Side-chain swaps in a minibinder against a DUF503 protein

The target is a DUF503 domain-containing protein from Bacillota.

Target sequence: MFVGICEATFRAEWVSSLKEKRMVVKSLVEKTRHKFNASVAEVDRQEEHKMLVVGFACVSNEKSHAERMLQHILDFMEKSTEAELISAEYEVY

Starting binder sequence: GIEEKLKKLAKRATEKFLEDLEELGAEQALYNLMDMMFDAEEELEEEYDEHSPEGKKVFKLFVRTDQRVMMGAFKYLDELEEAEEEEHHHH

A model of the two together, with the target as the first chain:
């Protein structure tokens, strides 16, 4: 059994309040959950109004399949928000 | 044009969300809203080449529209929750 995890960092430069940032994150997380039935959440930097750190996970019986699933989810997230993808770090165990 | 089409989409999606919220509750209303926006995106993918200059502009505008609709829905839900808390009485 392989478990893929990814931590993606986005910058929402236009955001000017913490309440507004939380709405951007909530929209992104809920759309990703809906599209993929994925385990997705904001995992870090919750108090920063311009930065979103979103984590997600998948399981597979093949390492390469887990890697492709992580990439598909990441690609969807990037195209589904005005926030800029700054970095993404992933591991498959 | 595409701008007017997306404004009509946003208005219709928001109206549908408010109707569904009253009749079906927040979870199903959000689910239906997201489905409506995904269906609209699929229709645009059939009409526009995402790699063309025109397509890139269309999909950028769609993403902005979708994000505003979703943020509006969550903002409205938060406002309803705050109003309900103000009506709540404690012992």
């Amino acid at each position: 059994m392989f478990v893929g995890i990814c931590e993606a960092t986005f910058r929402a430069e236009w955001v000017s309040s913490l309440k507004e940032k939380r709405m951007v994150v909530k929209s992104l997380v809920e759309k990703t959950r809906h599209k993929f039935n994925a385990s997705v959440a904001e995992v870090d930097r919750q108090e920063e109004h311009k930065m979103l750190v979103v984590g997600f996970a998948c399981v597979s019986n093949e390492k390469s399949h887990a890697e492709r699933m992580l990439q598909h989810i990441l690609d969807f997230m990037e195209k589904s928000t005005e926030a800029e993808l700054i970095s993404a770090e992933y591991e498959v165990y | 044009g595409i701008e007017e089409k997306l404004k009509k989409l946003a208005k219709r999606a928001t109206e549908k969300f408010l109707e569904d919220l009253e009749e079906l509750g927040a979870e199903q209303a959000l689910y239906n809203l997201m489905d409506m926006m995904f269906d609209a995106e699929e229709e645009l993918e059939e009409e526009y080449d995402e790699h063309s200059p025109e397509g890139k502009k269309v999909f950028k505008l769609f993403v902005r529209t979708d994000q505003r609709v979703m943020m509006g829905a969550f903002k409205y839900l938060d406002e309803l929750e705050e109003a309900e808390e103000e009506e709540h009485h404690h012992h």

All structures and outcomes here are computed predictions, and none has been checked by experiment.

1. Problem: The starting binder is the first reference. Its Phe38 rests against target His34 and Phe76, and its Asp66 forms a salt bridge with target Lys31. What happens with methionine in place of Phe38 and alanine in place of Asp66? Solution: Predicted affinity falls sharply, and the candidate cannot be placed reliably on the target. Losing the salt bridge is a plausible cause, but the swaps cannot be separated.

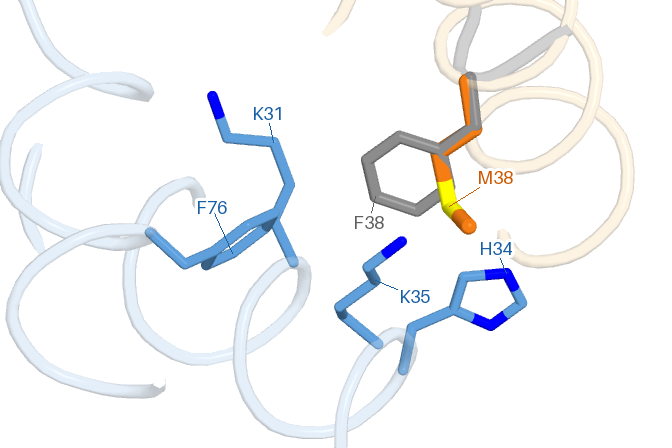
Methionine (orange) in place of binder Phe38 (gray), overlaid on the reference pose, with target Lys31, His34, Lys35 and Phe76 (blue). In every panel, a dashed line is a polar contact in that particular model; the text goes by what most predictions agree on, which may be fewer bonds.

2. Problem: Binder Gln67 hydrogen-bonds to target Thr81 and Glu82, including the latter's backbone. What does histidine in place of Gln67 do? Solution: It lowers predicted affinity. Histidine touches target Val24 instead, and binder Phe74 loses contact with target Glu30. The shorter, stiffer side chain probably cannot reproduce glutamine's hydrogen bonds to the target loop.

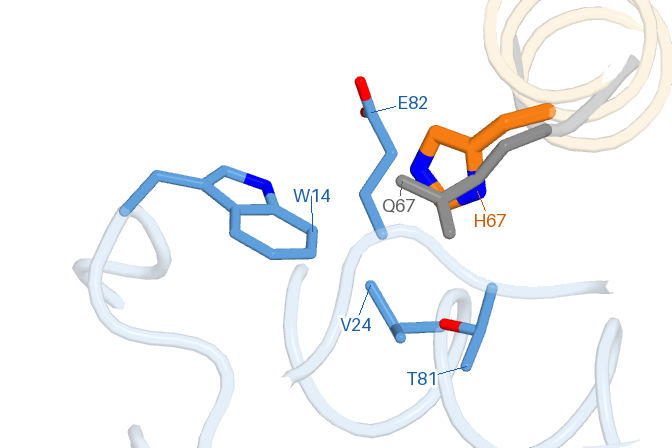
Histidine in place of binder Gln67, with target Trp14, Val24, Thr81 and Glu82.

3. Problem: Binder Phe38 touches target His34 and Phe76, while binder Met71 covers target Met23 and Val24. How does a candidate fare with glutamine in place of Phe38 and leucine in place of Met71? Solution: Predicted affinity falls. Glutamine hydrogen-bonds to His34 but leaves Phe76, leucine keeps methionine's partners, and binder Phe74 loses target Glu30. Poorer nonpolar packing at either swapped position could be responsible.

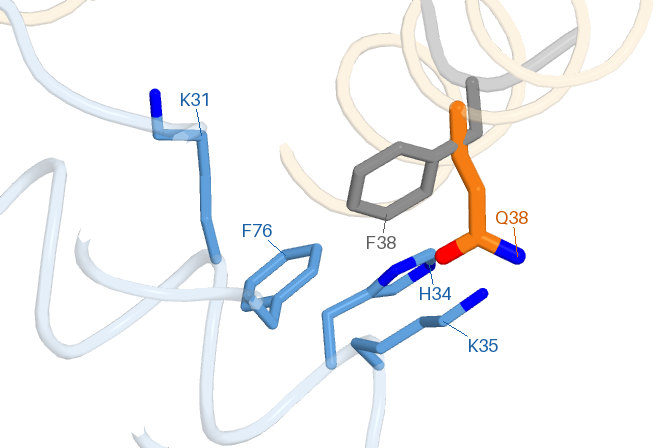
Glutamine in place of binder Phe38, with target His34 and Phe76.

4. Problem: Binder Tyr31 lies against target His34, and binder Ala73 has no lasting target contact. What follows from arginine in place of Tyr31 and valine in place of Ala73? Solution: Predicted affinity rises, and this candidate becomes the reference. Arginine still meets His34, and valine stays off the target. Binder Leu30 and Met70 gain contacts with target Glu30 and Ser27, respectively, suggesting that one or both swaps help the helices settle against the surface.

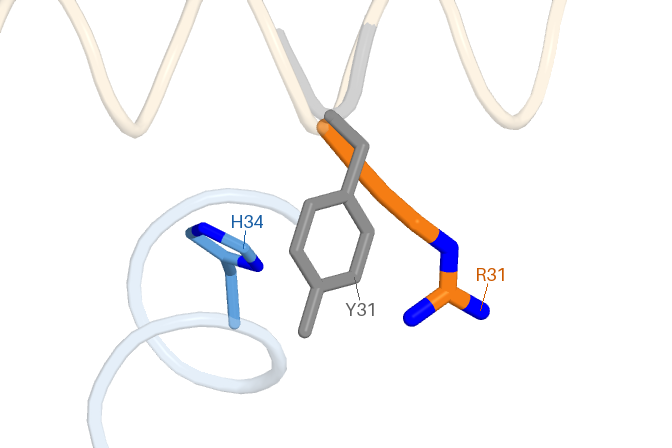
Arginine in place of binder Tyr31, with target His34.

5. Problem: Binder Phe74 lies across Lys26 and Ser27 on a target helix. What is the effect of aspartate in place of Phe74? Solution: There is a large fall in predicted affinity. Aspartate touches Lys26 and hydrogen-bonds to Ser27, but brings its negative charge near target Glu30. Repulsion and the loss of the broad ring probably outweigh the new bond.

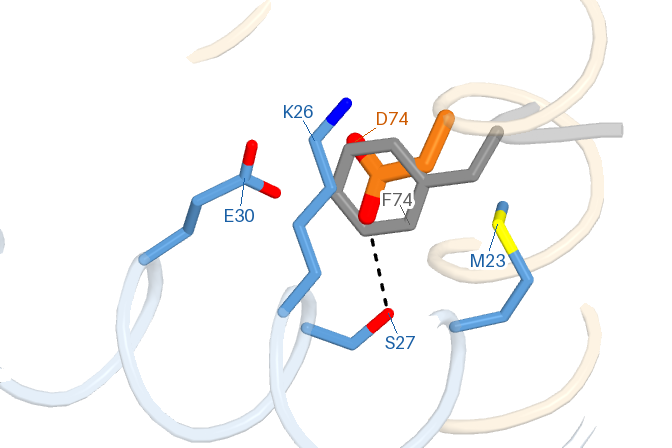
Aspartate in place of binder Phe74, with target Lys26, Ser27 and Glu30.

6. Problem: Glu4, in the binder's first helix, has no steady target partner, whereas binder Gln67 bonds to target Thr81 and Glu82. What about lysine in place of Glu4 and tyrosine in place of Gln67? Solution: Predicted affinity drops. Tyrosine hydrogen-bonds to target Trp14 and Glu20 and leans on Trp14 and Val24. As with histidine, the new contacts seem a poor substitute for the original bonds.

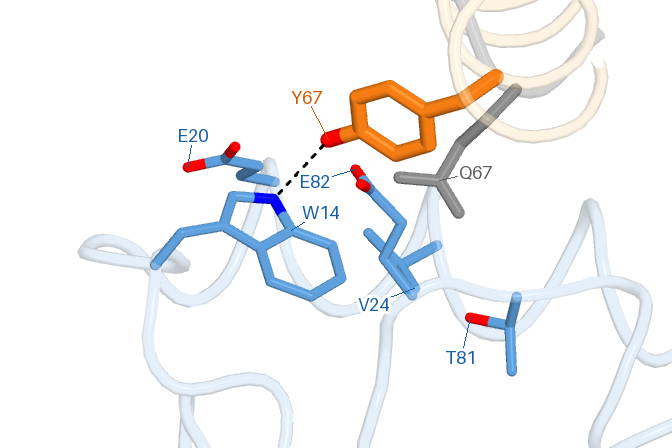
Tyrosine in place of binder Gln67, with target Trp14, Glu20, Val24, Thr81 and Glu82.

7. Problem: In the binder's third helix, Val63 touches target Thr81 and Met70 touches target Ser27. What comes of lysine in place of Val63 and histidine in place of Met70? Solution: Predicted affinity falls steeply. Lysine reaches target Lys79, Thr81 and Glu82 and bonds to the Thr81 backbone, while histidine only grazes target Ser27 and Lys31. Burying a charge or losing methionine's flexible packing may cost more than the added contacts return.

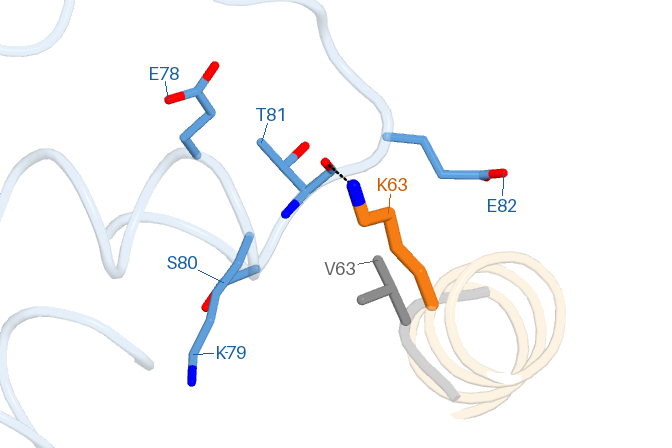
Lysine in place of binder Val63, with target Lys79, Thr81 and Glu82.

8. Problem: Binder Phe38 now contacts target His34, Lys35 and Phe76. How does leucine in place of Phe38 compare? Solution: Predicted affinity is about the same, and the reference stays. Leucine retains only the Phe76 contact, so the aromatic ring appears dispensable.

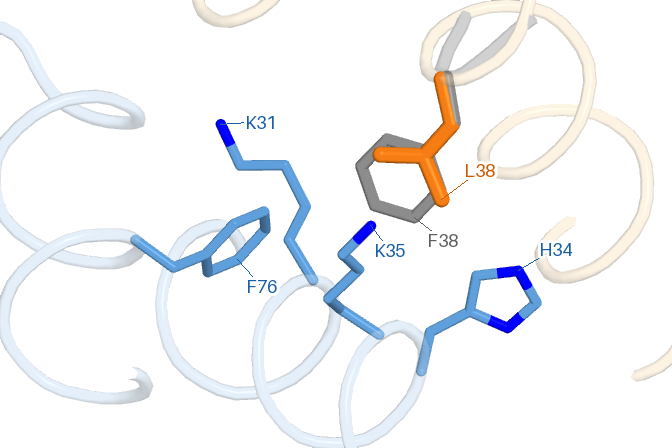
Leucine in place of binder Phe38, with target His34, Lys35 and Phe76.

9. Problem: Binder Met34 sits among target Glu30, Lys31 and His34, and binder Lys75 touches target Met23. What results from lysine in place of Met34 and valine in place of Lys75? Solution: Predicted affinity plunges, and no dependable bound arrangement emerges. A charge may be unwelcome where methionine fitted, but there are no reliable contacts to show which swap matters.

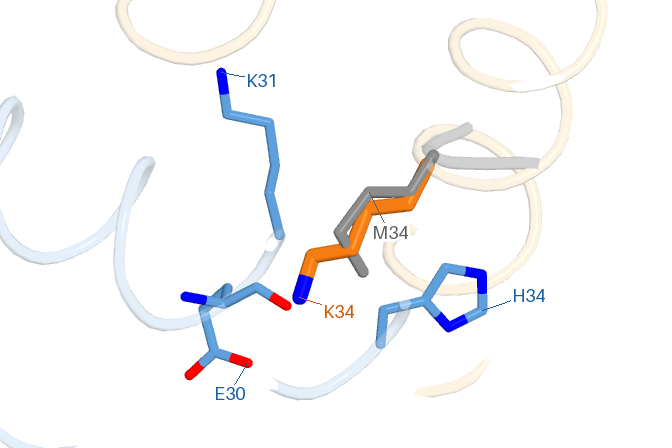
Lysine in place of binder Met34, overlaid on the reference pose, with target Glu30, Lys31 and His34.

10. Problem: Binder Met34 contacts target Glu30, Lys31 and His34, while binder Arg64 forms a salt bridge with target Glu82. What happens with serine in place of Met34 and tyrosine in place of Arg64? Solution: The fall in predicted affinity is large, and the binder's placement is uncertain. Serine is probably too small to fill methionine's space, and tyrosine cannot form a salt bridge. Either loss could contribute.

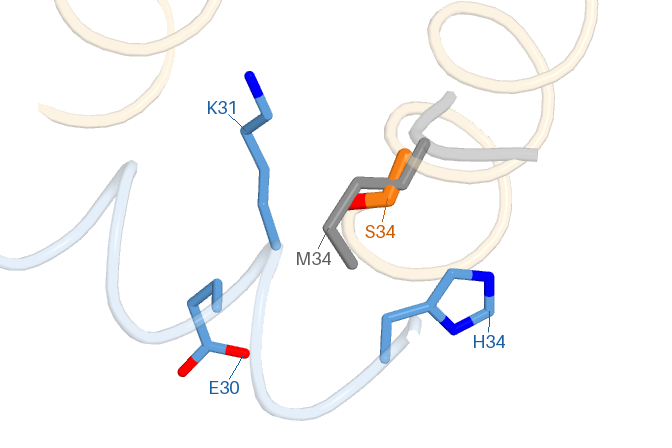
Serine in place of binder Met34, with target Glu30, Lys31 and His34.

11. Problem: Neither Glu45 in the binder's second helix nor Leu77 in its third touches the target consistently. What do arginine in place of Glu45 and methionine in place of Leu77 bring? Solution: Predicted affinity rises, and both swaps enter the reference. Neither new side chain finds a steady target partner, so the contacts do not explain the gain.

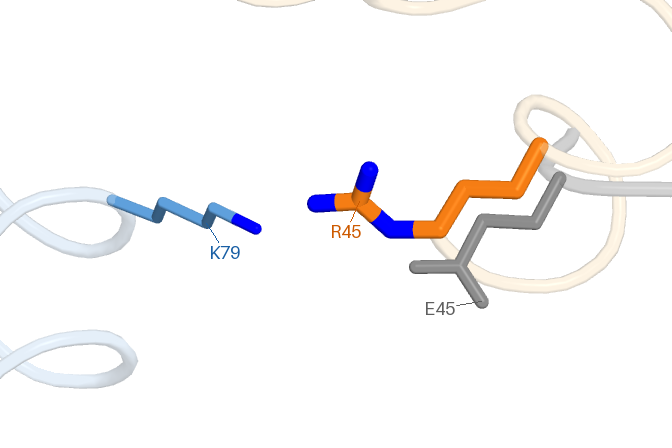
Arginine in place of binder Glu45, with target Lys79.

12. Problem: Binder Arg31 rests on target His34, and binder Val63 on target Thr81 and Glu82. How does a candidate do with leucine in place of Arg31 and tyrosine in place of Val63? Solution: Its predicted affinity falls. Leucine only brushes His34, and tyrosine shifts to target Lys79, hydrogen-bonding to it. Lys79 loses its salt bridge with binder Glu50 and lies near the like-charged binder Arg45, while binder Gln67 loses its bond to Thr81. The bulky ring may unsettle this region, outweighing gains such as a salt bridge from binder Asp78 to target Lys19.

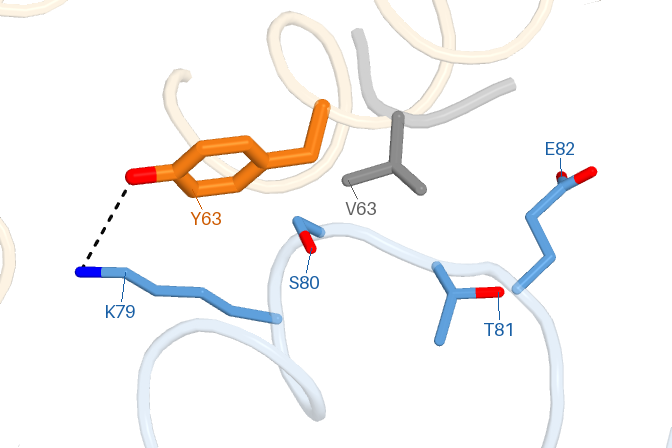
Tyrosine in place of binder Val63, with target Lys79, Thr81 and Glu82.

13. Problem: Binder Met34 meets target Glu30, Lys31 and His34, and Glu50, in a binder loop, pairs with target Lys79. What follows from tyrosine in place of Met34 and glutamine in place of Glu50? Solution: Predicted affinity drops sharply. Tyrosine keeps methionine's partners and hydrogen-bonds to Glu30, but binder Leu30 and Arg31 lose their target contacts. The salt bridge also disappears, leaving Lys79 near binder Arg45. Crowding and charge repulsion may both contribute.

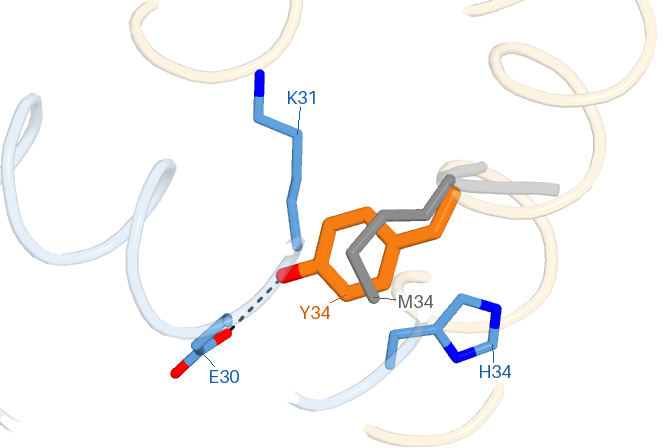
Tyrosine in place of binder Met34, with target Glu30, Lys31 and His34.

14. Problem: Binder Arg31 contacts target His34, and the binder's own Glu82 just reaches target Lys19. What about alanine in place of Arg31 and glutamine in place of Glu82? Solution: Predicted affinity holds roughly steady, and the reference is kept. Alanine scarcely reaches His34, and glutamine has no lasting contact. Neither original side chain seems essential, which cautions against crediting arginine alone for candidate 4.

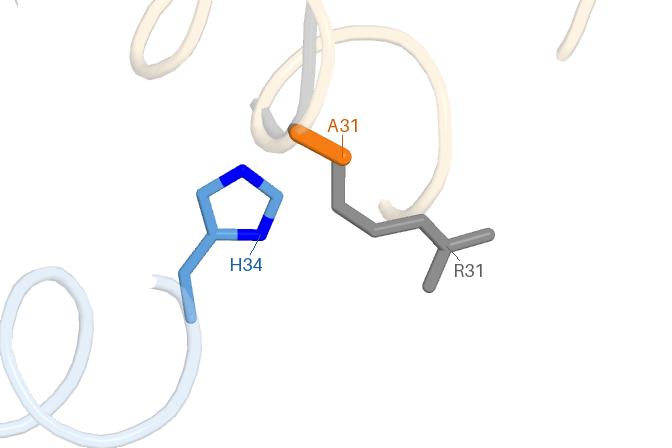
Alanine in place of binder Arg31, with target His34.

15. Problem: Binder Phe38 touches target Lys31, His34, Lys35 and Phe76, while binder Gln67 touches target Trp14 and bonds to Thr81 and Glu82. What results from aspartate in place of Phe38 and phenylalanine in place of Gln67? Solution: Predicted affinity falls a long way. Aspartate only skims His34, phenylalanine moves to target Val24 and Ser27, and binder Met71 loses Val24. A ring at position 67 again gives up the loop bonds, a likely cost that aspartate may compound.

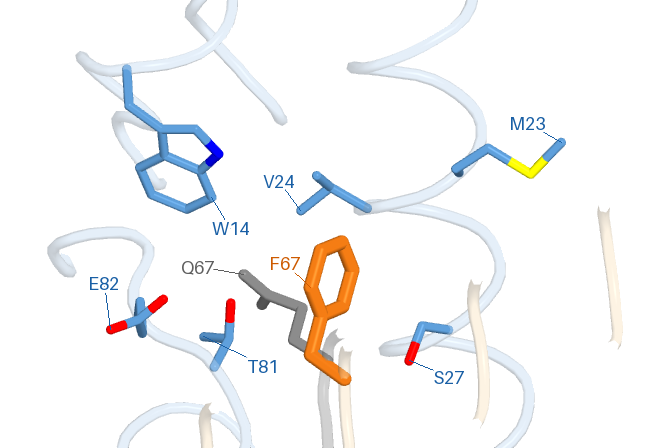
Phenylalanine in place of binder Gln67, with target Trp14, Val24, Ser27, Thr81 and Glu82.

16. Problem: Binder Gln67 lies against target Trp14 and hydrogen-bonds to target Thr81 and Glu82. What does glutamate in place of Gln67 do? Solution: It raises predicted affinity, making this candidate the reference. Glutamate keeps the Trp14 contact and the bonds to Thr81 and the Glu82 backbone. Binder Met70 and Phe74 regain target Lys31 and Glu30, respectively. Shaped like glutamine and a strong hydrogen-bond acceptor, glutamate apparently fits well enough to offset the like charge of target Glu82 nearby.

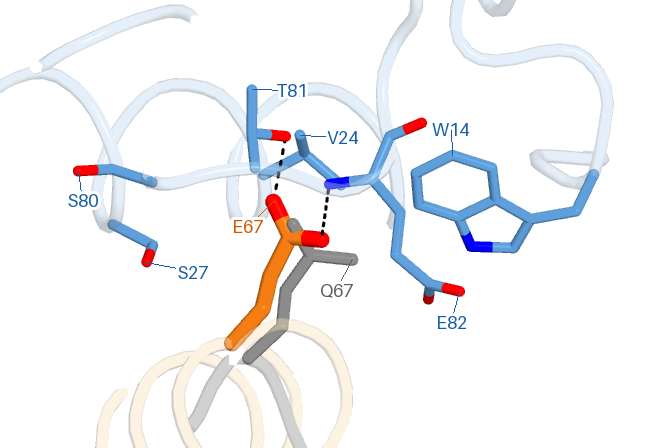
Glutamate in place of binder Gln67, with target Trp14, Thr81 and Glu82.

17. Problem: Binder Asp35 hydrogen-bonds to target His34, and binder Phe38 touches His34 and target Phe76. How do asparagine in place of Asp35 and lysine in place of Phe38 fare? Solution: Predicted affinity is essentially unchanged, and neither swap is carried forward. Asparagine preserves the hydrogen bond, while lysine makes no steady contact. This suggests that position 35 needs no charge and that packing at position 38 is optional.

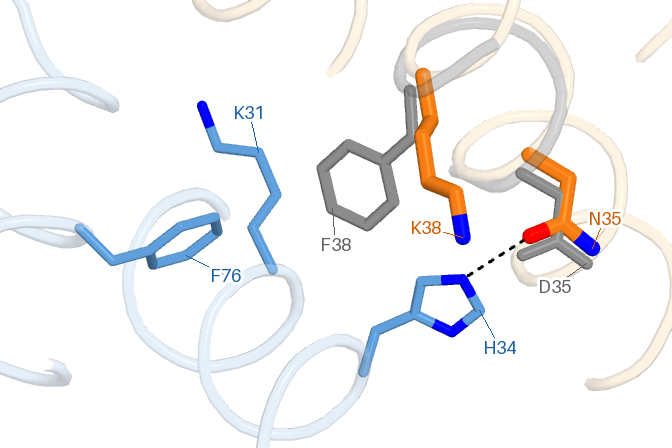
Lysine in place of binder Phe38 and asparagine in place of binder Asp35, with target Lys31, His34 and Phe76.

18. Problem: Binder Met34 lies among target Glu30, Lys31 and His34, and binder Lys75 now only grazes target Met23. What happens with tyrosine in place of Met34 and methionine in place of Lys75? Solution: Predicted affinity falls. Tyrosine keeps the same partners and the new methionine reaches target Lys19 and Met23, but binder Leu30 and Phe38 lose their packing against the target. As in candidate 13, the ring seems to displace its neighbours.

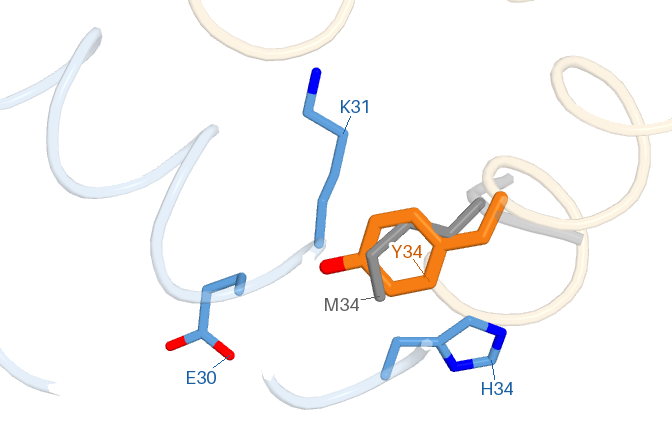
Tyrosine in place of binder Met34, with target Glu30, Lys31 and His34.

Candidate 16 is the best design overall, with predicted affinity far above the start. It carries arginine in place of Tyr31, arginine in place of Glu45, glutamate in place of Gln67, valine in place of Ala73 and methionine in place of Leu77.

Final binder sequence: GIEEKLKKLAKRATEKFLEDLEELGAEQALRNLMDMMFDAEEELREEYDEHSPEGKKVFKLFVRTDERVMMGVFKYMDELEEAEEEEHHHH

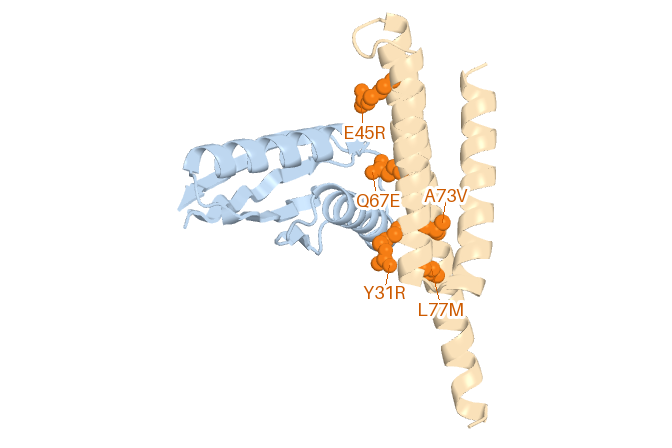
The final complex, with the target pale blue, the binder pale orange and side chains that differ from the start as orange spheres.

The predictions favor a binder whose second and third helices combine nonpolar packing on the target's helical surface with hydrogen bonds to its Thr81–Glu82 loop. Single swaps give the clearest guidance: binder position 67 prefers glutamate, then glutamine, and position 74 strongly prefers phenylalanine to aspartate. Paired swaps suggest, less firmly, keeping flexible methionines at 34, 70 and 71, a compact valine at 63, and the salt bridges from binder Arg64 and Asp66 to target Glu82 and Lys31. Binder positions 31 and 38 tolerate some variety, and either aspartate or asparagine at 35 can bond to target His34. The predictions argue against rings at 67, against a negative charge at 74 and, more tentatively, against charged, very small or aromatic side chains at 34 and large ones at 63.